# Mutating a nanobody against the corrinoid protein DSY3155

Our target is the B12-binding domain of the corrinoid protein DSY3155 from Desulfitobacterium hafniense.

Here is its sequence: KGKIVLGTVEGDIHDIGKNITGAMFTAAGYKVIDLGTDIKAEGFVAKAQEVGADIIGASALLTTTMIKQKELIEYLKEKNLRDSYKVLVGGGPTSQVWADEIGADGWAETADDAVELANKILGK

And here is the starting nanobody, numbered sequentially rather than by an antibody scheme: QLQLVESGGGLVQAGGSMRLSCAASRNLDDESVGWHRQAPGKQRELVAKILYDDTHYADSVKGRFTISRDNTKNTVYLQMNSLKVEDTAVYYCAAFIFEEIELYWGQGTQVTVSS

Predicted structure:
């Protein structure tokens, strides 16, 4: 159904919401590659390239770490890989406005929203 | 604090062109800057935005409006061509400052398109 690389951004160690989201993706039939927490932009992208991911999901639970989601998108652009992956963002302090401004492909408020969004973005 | 000052609005005949300018009090090279508009009795809507070289346009203005920036002048422009009466609105410059997670607005400039 699709491959998702999932992680919590650099400087952030929150994983409860991410783990629930990963479980929901797995239940929906996605192959989830969970990187854990404190993941740098290059770590998300290296794994996405290695496994041929369709989606990169980046979680941030602190207002101070949200910028790392923007850095991930900038890194993809720098490497000419932005169009190769759909980028979904989430986490408590994030919002649709934030996702739109950083150029993400979507924002998920809840784990259920994340699954619905992935299905829509990948045409499933 | 960031100050945004719009200029260039006014009265123009349908089919005409107009360029709006948004002068910023500081460098916005790394920030998202855009134009919104609010017509009488309607909600404010995004018209165009630019972040680095990436641009986005509302469907209603694609092909007619162009957003651009001159980083040497801390200024963002909206070139509006083939203007229609329905483009009549107050146009606001807005900047989203990523480090602050804050949206700043200018005072607005009136654009009136007469038939």
């Amino acid at each position: 159904k699709g491959k998702i690389v999932l992680g919590t951004v650099e400087g952030d160690i929150h994983d409860i919401g991410k783990n629930i989201t990963g479980a929901m993706f797995t239940a929906a039939g996605y192959k989830v590659i969970d990187l854990g927490t404190d993941i740098k932009a290059e770590g998300f992208v290296a794994k996405a390239q290695e496994v041929g991911a369709d989606i990169i999901g980046a979680s941030a639970l602190l207002t101070t770490t949200m910028i790392k989601q923007k850095e991930l998108i900038e890194y993809l652009k720098e490497k000419n890989l932005r169009d190769s992956y759909k980028v979904l963002v989430g986490g408590g302090p994030t919002s649709q406005v934030w996702a739109d401004e950083i150029g993400a492909d979507g924002w998920a408020e809840t784990a259920d929203d994340a699954v619905e969004l992935a299905n829509k973005i990948l045409g499933k | 604090q960031l100050q945004l000052v719009e200029s260039g609005g006014g009265l123009v005949q349908a089919g005409g062109s107009m360029r709006l300018s948004c002068a910023a009090s500081r460098n916005l090279d790394d920030e998202s800057v855009g134009w919104h508009r609010q017509a009488p009795g309607k909600q404010r809507e995004l018209v165009a935005k630019i972040l680095y070289d990436d641009t986005h346009y509302a469907d209603s203005v694609k092909g007619r409006f162009t957003i651009s920036r001159d980083n040497t002048k801390n200024t963002v422009y909206l070139q509006m061509n083939s203007l229609k009466v329905e483009d009549t609105a107050v146009y606001y410059c807005a900047a989203f400052i990523f480090e602050e997670i804050e949206l700043y607005w200018g005072q607005g400039t009136q654009v009136t398109v007469s038939s």

Every structure and every effect on binding described here is a computer prediction, and none comes from a measurement at the bench.

1. We begin with Leu103Tyr, in the binder's CDR3, and it is superior by the score. The leucine has no lasting contact with the target, whereas the tyrosine rests against target Val97 and forms a hydrogen bond with target Glu101. The gain probably comes from offering both a ring for a nonpolar neighbour and a hydroxyl for a carboxylate. This design becomes the incumbent, the best so far and the basis for the next trial.

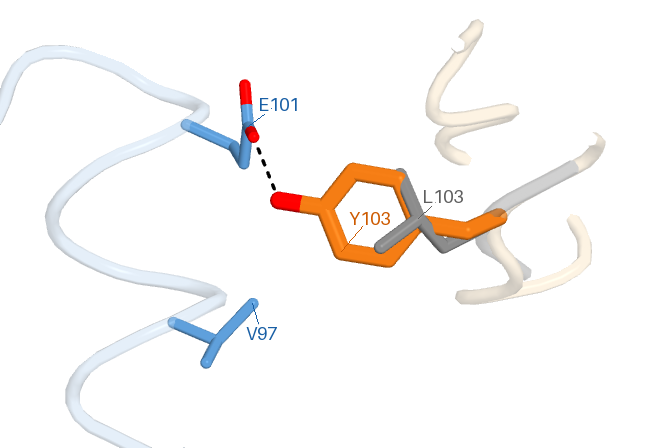
Leu103Tyr, with the old side chain in gray, the new one in orange, and target Val97 and Glu101 in blue. Throughout, dashed lines are the polar contacts of just the one model drawn; the discussion ignores those that don't recur across predictions.

2. Ile97Val, also in CDR3, comes out about level with the incumbent. Neither side chain engages the target steadily, so trimming one carbon seems to cost little. Next door, binder Phe96 picks up a contact with target Val97, without evident benefit. The incumbent stays.

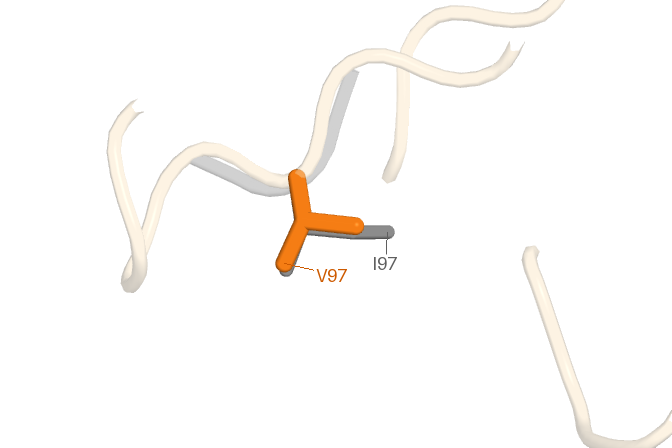
Ile97Val, with no target residue near enough to draw.

3. Now three mutations together, Asp54Thr/Ile97Val/Glu99Asp: by the score, the combination is superior. In CDR2, a salt bridge from Asp54 to target Lys77 gives way to a hydrogen bond from threonine. In CDR3, Val97 still has no steady partner, and Asp99 grazes target Ile67 where the glutamate made no stable contact. Meanwhile binder Leu51 settles against target Lys70, and binder Tyr52 loses its hydrogen bond to target Glu74. Ile97Val was neutral alone, which points toward the other two mutations, but we cannot divide the credit. All three are carried forward.

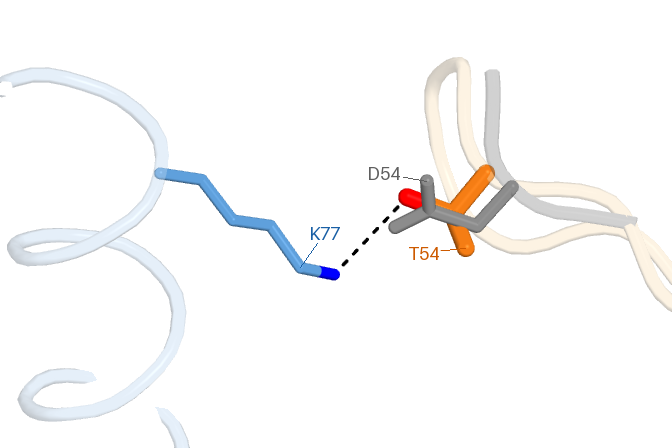
Asp54Thr, shown with target Lys77.

4. Tyr52Leu, in CDR2, is far inferior by the score. In the incumbent, the tyrosine hydrogen-bonds to target Lys70 and lies against target Glu74, one helical turn along. Leucine keeps the Glu74 contact but has no hydroxyl to offer, and binder Ile101 also comes away from target Trp98. A long, polar-tipped ring appears to suit this charged helix better than a plain hydrocarbon does. We keep the tyrosine.

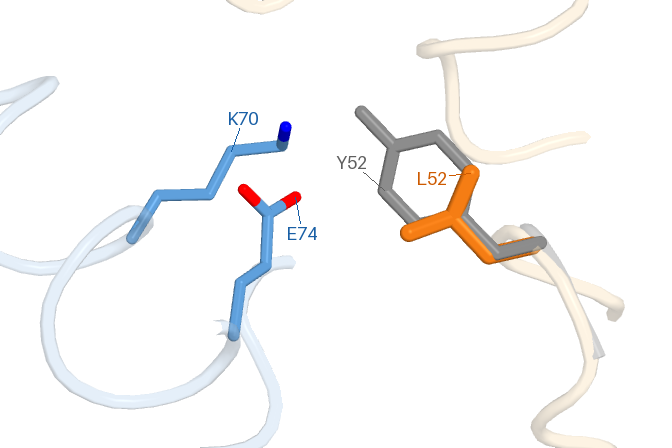
Tyr52Leu, shown with target Lys70 and Glu74.

5. One residue along, Asp53Ser leaves the score essentially unchanged. Neither aspartate nor serine holds a contact with the target, which suggests that this CDR2 charge is dispensable. Binder Tyr52 gains some packing against target Lys70, but the incumbent remains in place.

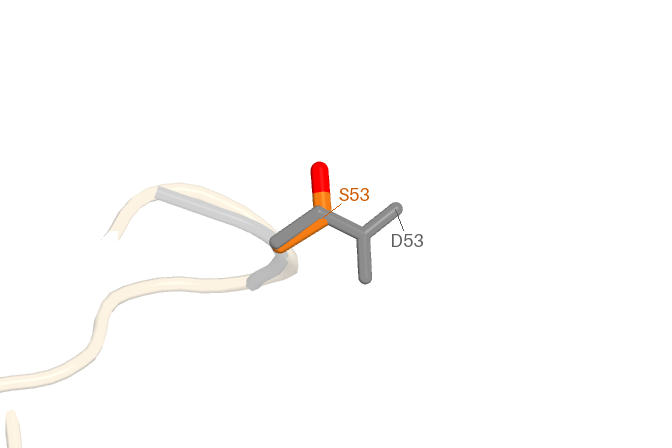
Asp53Ser, with no target residue within drawing distance.

6. With Lys49Thr/Phe96Lys/Ile101Ser, we get a design that is greatly inferior by the score. In the incumbent, Lys49 of CDR2 forms a salt bridge with target Glu101. In CDR3, Phe96 presses on target Trp98 and Glu101, while Ile101 meets target Thr63, Met66 and Trp98. After the mutations, the nanobody can no longer be placed with confidence. Losing a charge pair and two hydrophobic side chains is a plausible cause, though we cannot blame any one change. None is kept.

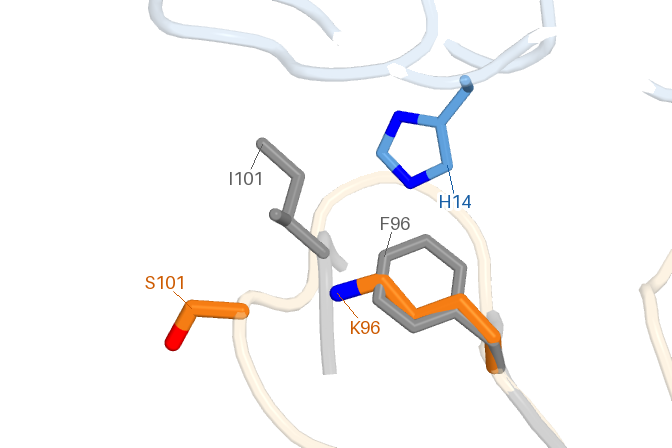
Phe96Lys/Ile101Ser, with the old binder laid onto the new pose and target His14 drawn.

7. Ser32Tyr, in CDR1, also proves far inferior by the score. The serine hydrogen-bonds to target Glu101; with tyrosine, the prediction finds no dependable binding arrangement. Both residues carry a hydroxyl, so size is the likely problem: the ring would push that group much farther out and could crowd the other binder residues around the same glutamate. Serine stays.

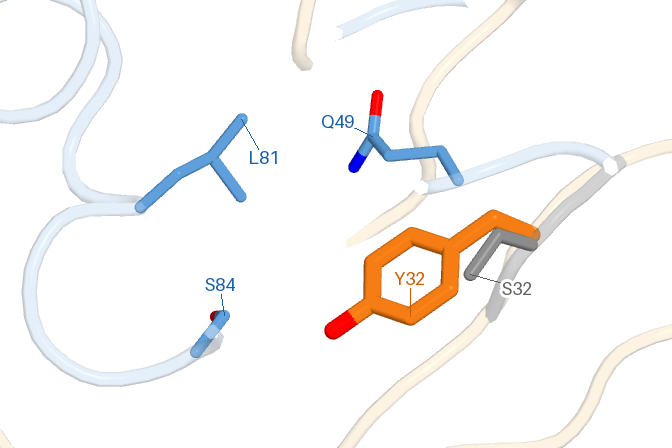
Ser32Tyr, with the old binder superimposed on the new pose, alongside target Gln49, Leu81 and Ser84.

8. Elsewhere in CDR1, Leu28Ile is slightly superior by the score. The mutation moves a side-chain branch closer to the backbone, but neither isomer has a persistent contact with the target, so the contacts do not explain this small gain. Ile28 joins the incumbent.

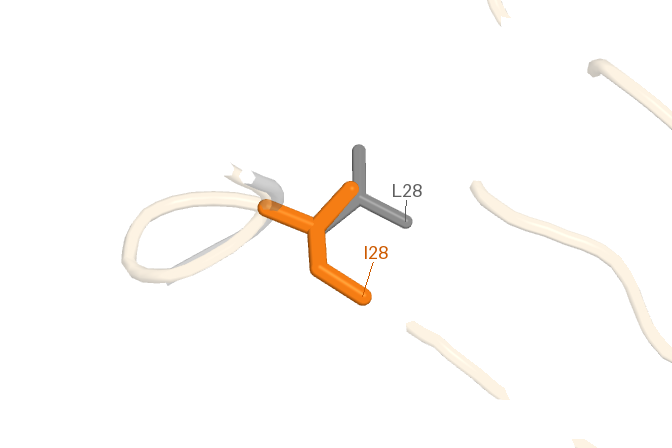
Leu28Ile, with no target residue close enough to appear.

9. His56Tyr, in CDR2, roughly ties with the incumbent. One aromatic ring replaces another at a position that has no steady hold on the target before or after, so the new hydroxyl apparently finds nothing useful to do. We retain histidine.

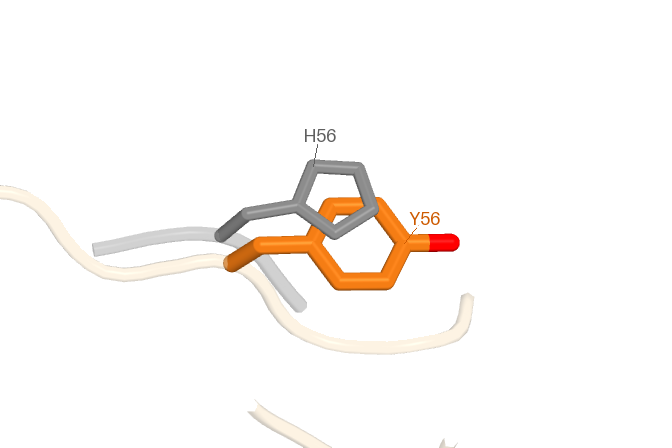
His56Tyr, with no target residue in drawing range.

10. We return to CDR3 with Tyr103Arg, and the score rates it far inferior. The incumbent's tyrosine lies against target Val97 and Glu101 and hydrogen-bonds to the latter. You might expect arginine to pair with that glutamate, yet the whole placement of the binder becomes uncertain. Since the starting leucine was tolerated and tyrosine improved on it, this spot seems to prefer an uncharged, largely nonpolar side chain, ideally with a hydroxyl at its tip. Tyrosine stays.

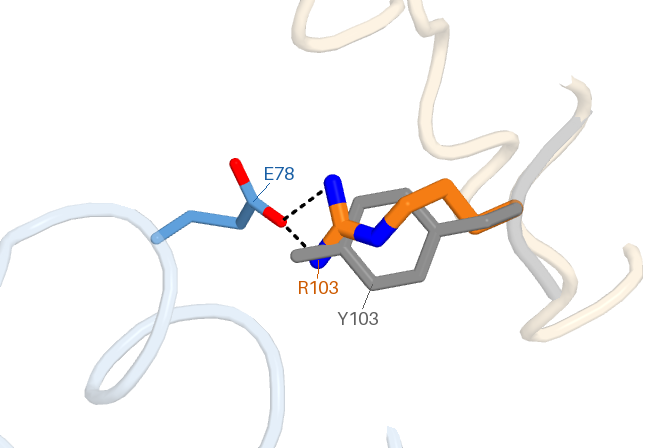
Tyr103Arg, with the old binder overlaid on the new pose and target Glu78 drawn.

11. Thr54Glu, in CDR2, is inferior by the score, and by a wide margin. Locally it looks attractive: threonine's hydrogen bond to target Lys77 becomes a salt bridge with added packing, and binder Tyr52 regains its hydrogen bond to target Glu74. But binder Lys49 loses a hydrogen bond to the backbone of target Asp100, and binder Leu51 leaves target Lys70. Perhaps accommodating the longer side chain shifts the loop, at a cost the new charge pair cannot repay. The incumbent stands.

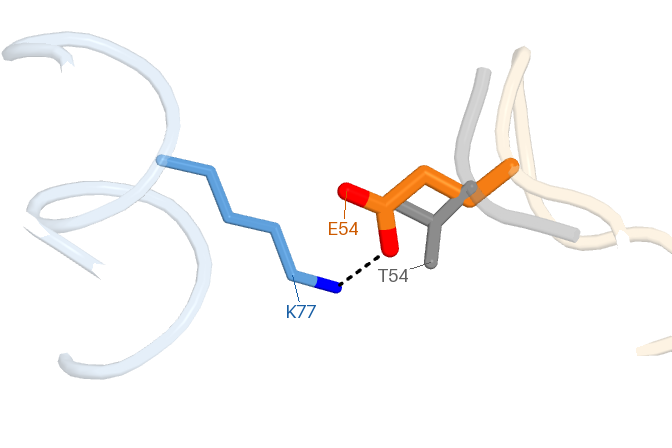
Thr54Glu, shown with target Lys77.

12. Next is Tyr52Asp/Phe98Met/Tyr103Asn, which is far inferior by the score. Three aromatic rings go at once. Binder Tyr52 had spanned target Lys70 and Glu74, and binder Tyr103 had covered target Val97 and Glu101. Phe98, in CDR3, had nestled among target Lys70, Trp98, Glu101 and Ile102. The mutant has no reliable predicted position. Its smaller or more flexible side chains probably cannot replace those broad surfaces, but their separate effects are unknown. We discard the set.

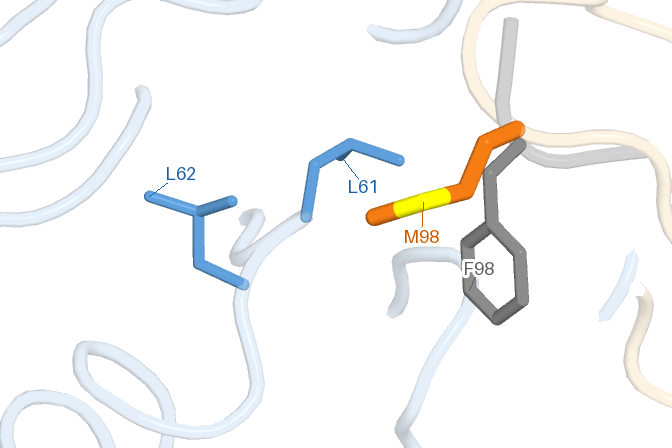
Phe98Met, with the old binder laid onto the new pose, alongside target Leu61 and Leu62.

13. By the score, Thr54Ser is inferior to the incumbent. Serine preserves the hydrogen bond to target Lys77 and lacks only threonine's methyl group. Binder Phe96 gains contact with target Val97, but binder Leu51 again loses target Lys70. That Leu51 contact accompanies threonine at position 54 and is missing with aspartate, glutamate and serine, so the branched side chain may help to shape CDR2. We keep threonine.

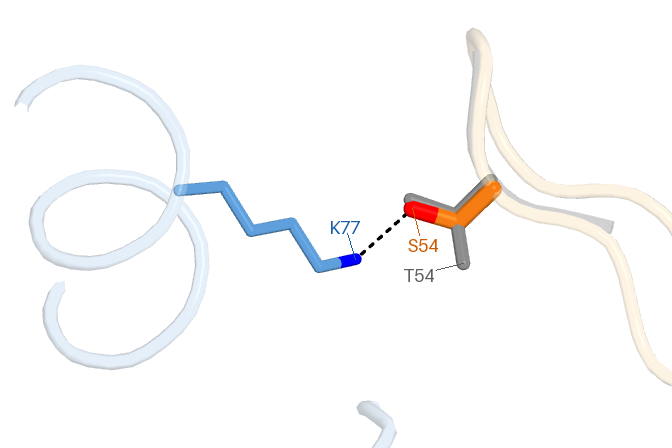
Thr54Ser, shown with target Lys77.

14. Lys49Tyr, in CDR2, turns out greatly inferior by the score. The lysine does two jobs, hydrogen-bonding to the backbone of target Asp100 and forming a salt bridge with target Glu101. With tyrosine, no trustworthy pose emerges. A rigid, neutral ring presumably cannot stand in for a flexible, positively charged chain at this acidic patch. Lysine remains.

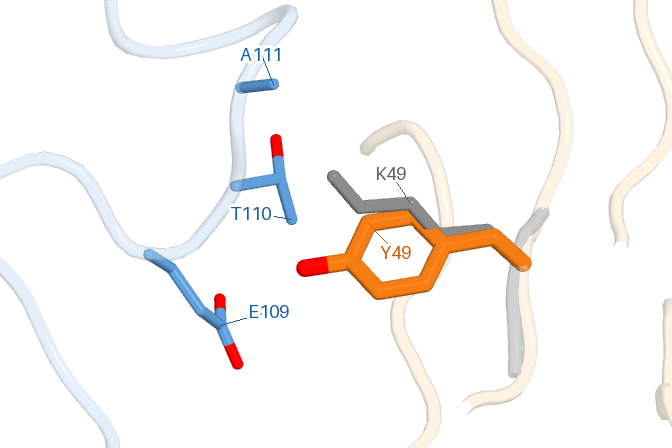
Lys49Tyr, with the old binder superimposed on the new pose and target Glu109, Thr110 and Ala111 drawn.

15. Asp30Pro, in CDR1, gives a design far inferior by the score. Both residues merely brush target Lys70, and the losses appear in CDR2: binder Leu51 parts from that lysine, and binder Tyr52 gives up both its hydrogen bond to it and its packing against target Glu74. Proline restricts the backbone and removes a negative charge near the lysine, and either effect might unsettle the neighbouring loop. The mutation is dropped.

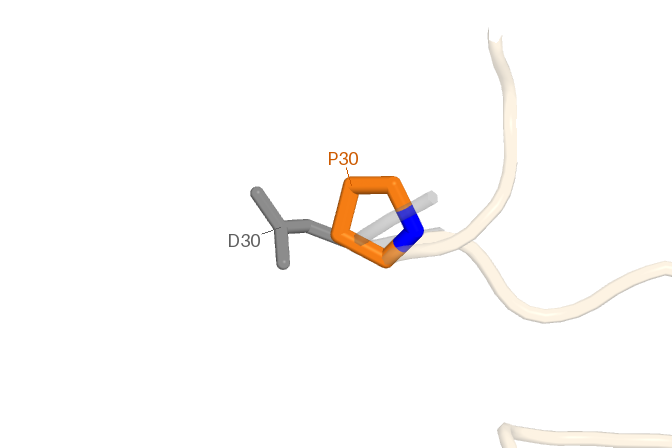
Asp30Pro, with no target residue near enough to be drawn.

The best design overall is therefore the incumbent from trial 8, carrying Leu28Ile/Asp54Thr/Ile97Val/Glu99Asp/Leu103Tyr. It is far superior to the starting nanobody by the score, and its interface is predicted with confidence.

Here is its sequence: QLQLVESGGGLVQAGGSMRLSCAASRNIDDESVGWHRQAPGKQRELVAKILYDTTHYADSVKGRFTISRDNTKNTVYLQMNSLKVEDTAVYYCAAFVFDEIEYYWGQGTQVTVSS

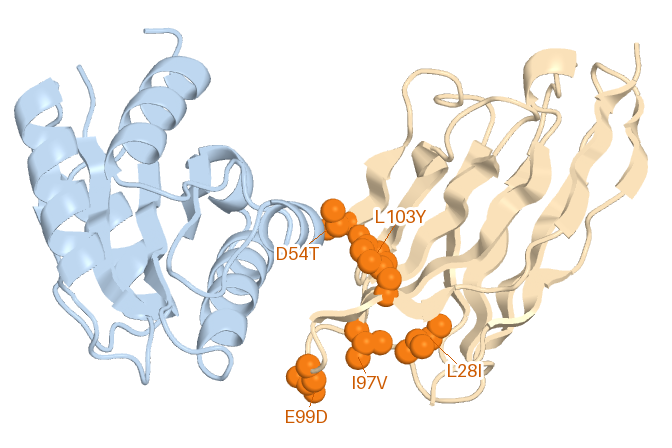
The whole final complex, with the target in pale blue, the binder in pale orange, and side chains that differ from the start as orange spheres.

So what does this target want from a binder? Around target Glu101, the predictions favor a small hydrogen-bonding residue at binder position 32, a lysine at 49 that also reaches the backbone of target Asp100, and a tyrosine at 103 that also covers target Val97. Nearby, they favor hydrophobic CDR3 side chains: binder Phe96 and Phe98 against target Trp98, and binder Ile101 against target Met66, although these three were changed only in combinations. Along the helix bearing target Lys70, Glu74 and Lys77, they favor packing from binder Leu51, a hydroxyl-bearing ring at 52 and a compact, branched threonine at 54.

The predictions argue against bulk at binder position 32, a neutral ring at 49, leucine at 52, arginine at 103 and proline at 30, while the modest changes tried at 53, 56 and 97 matter little. They also caution against adding a salt bridge, as with glutamate at 54, when it comes at the expense of the contacts around it.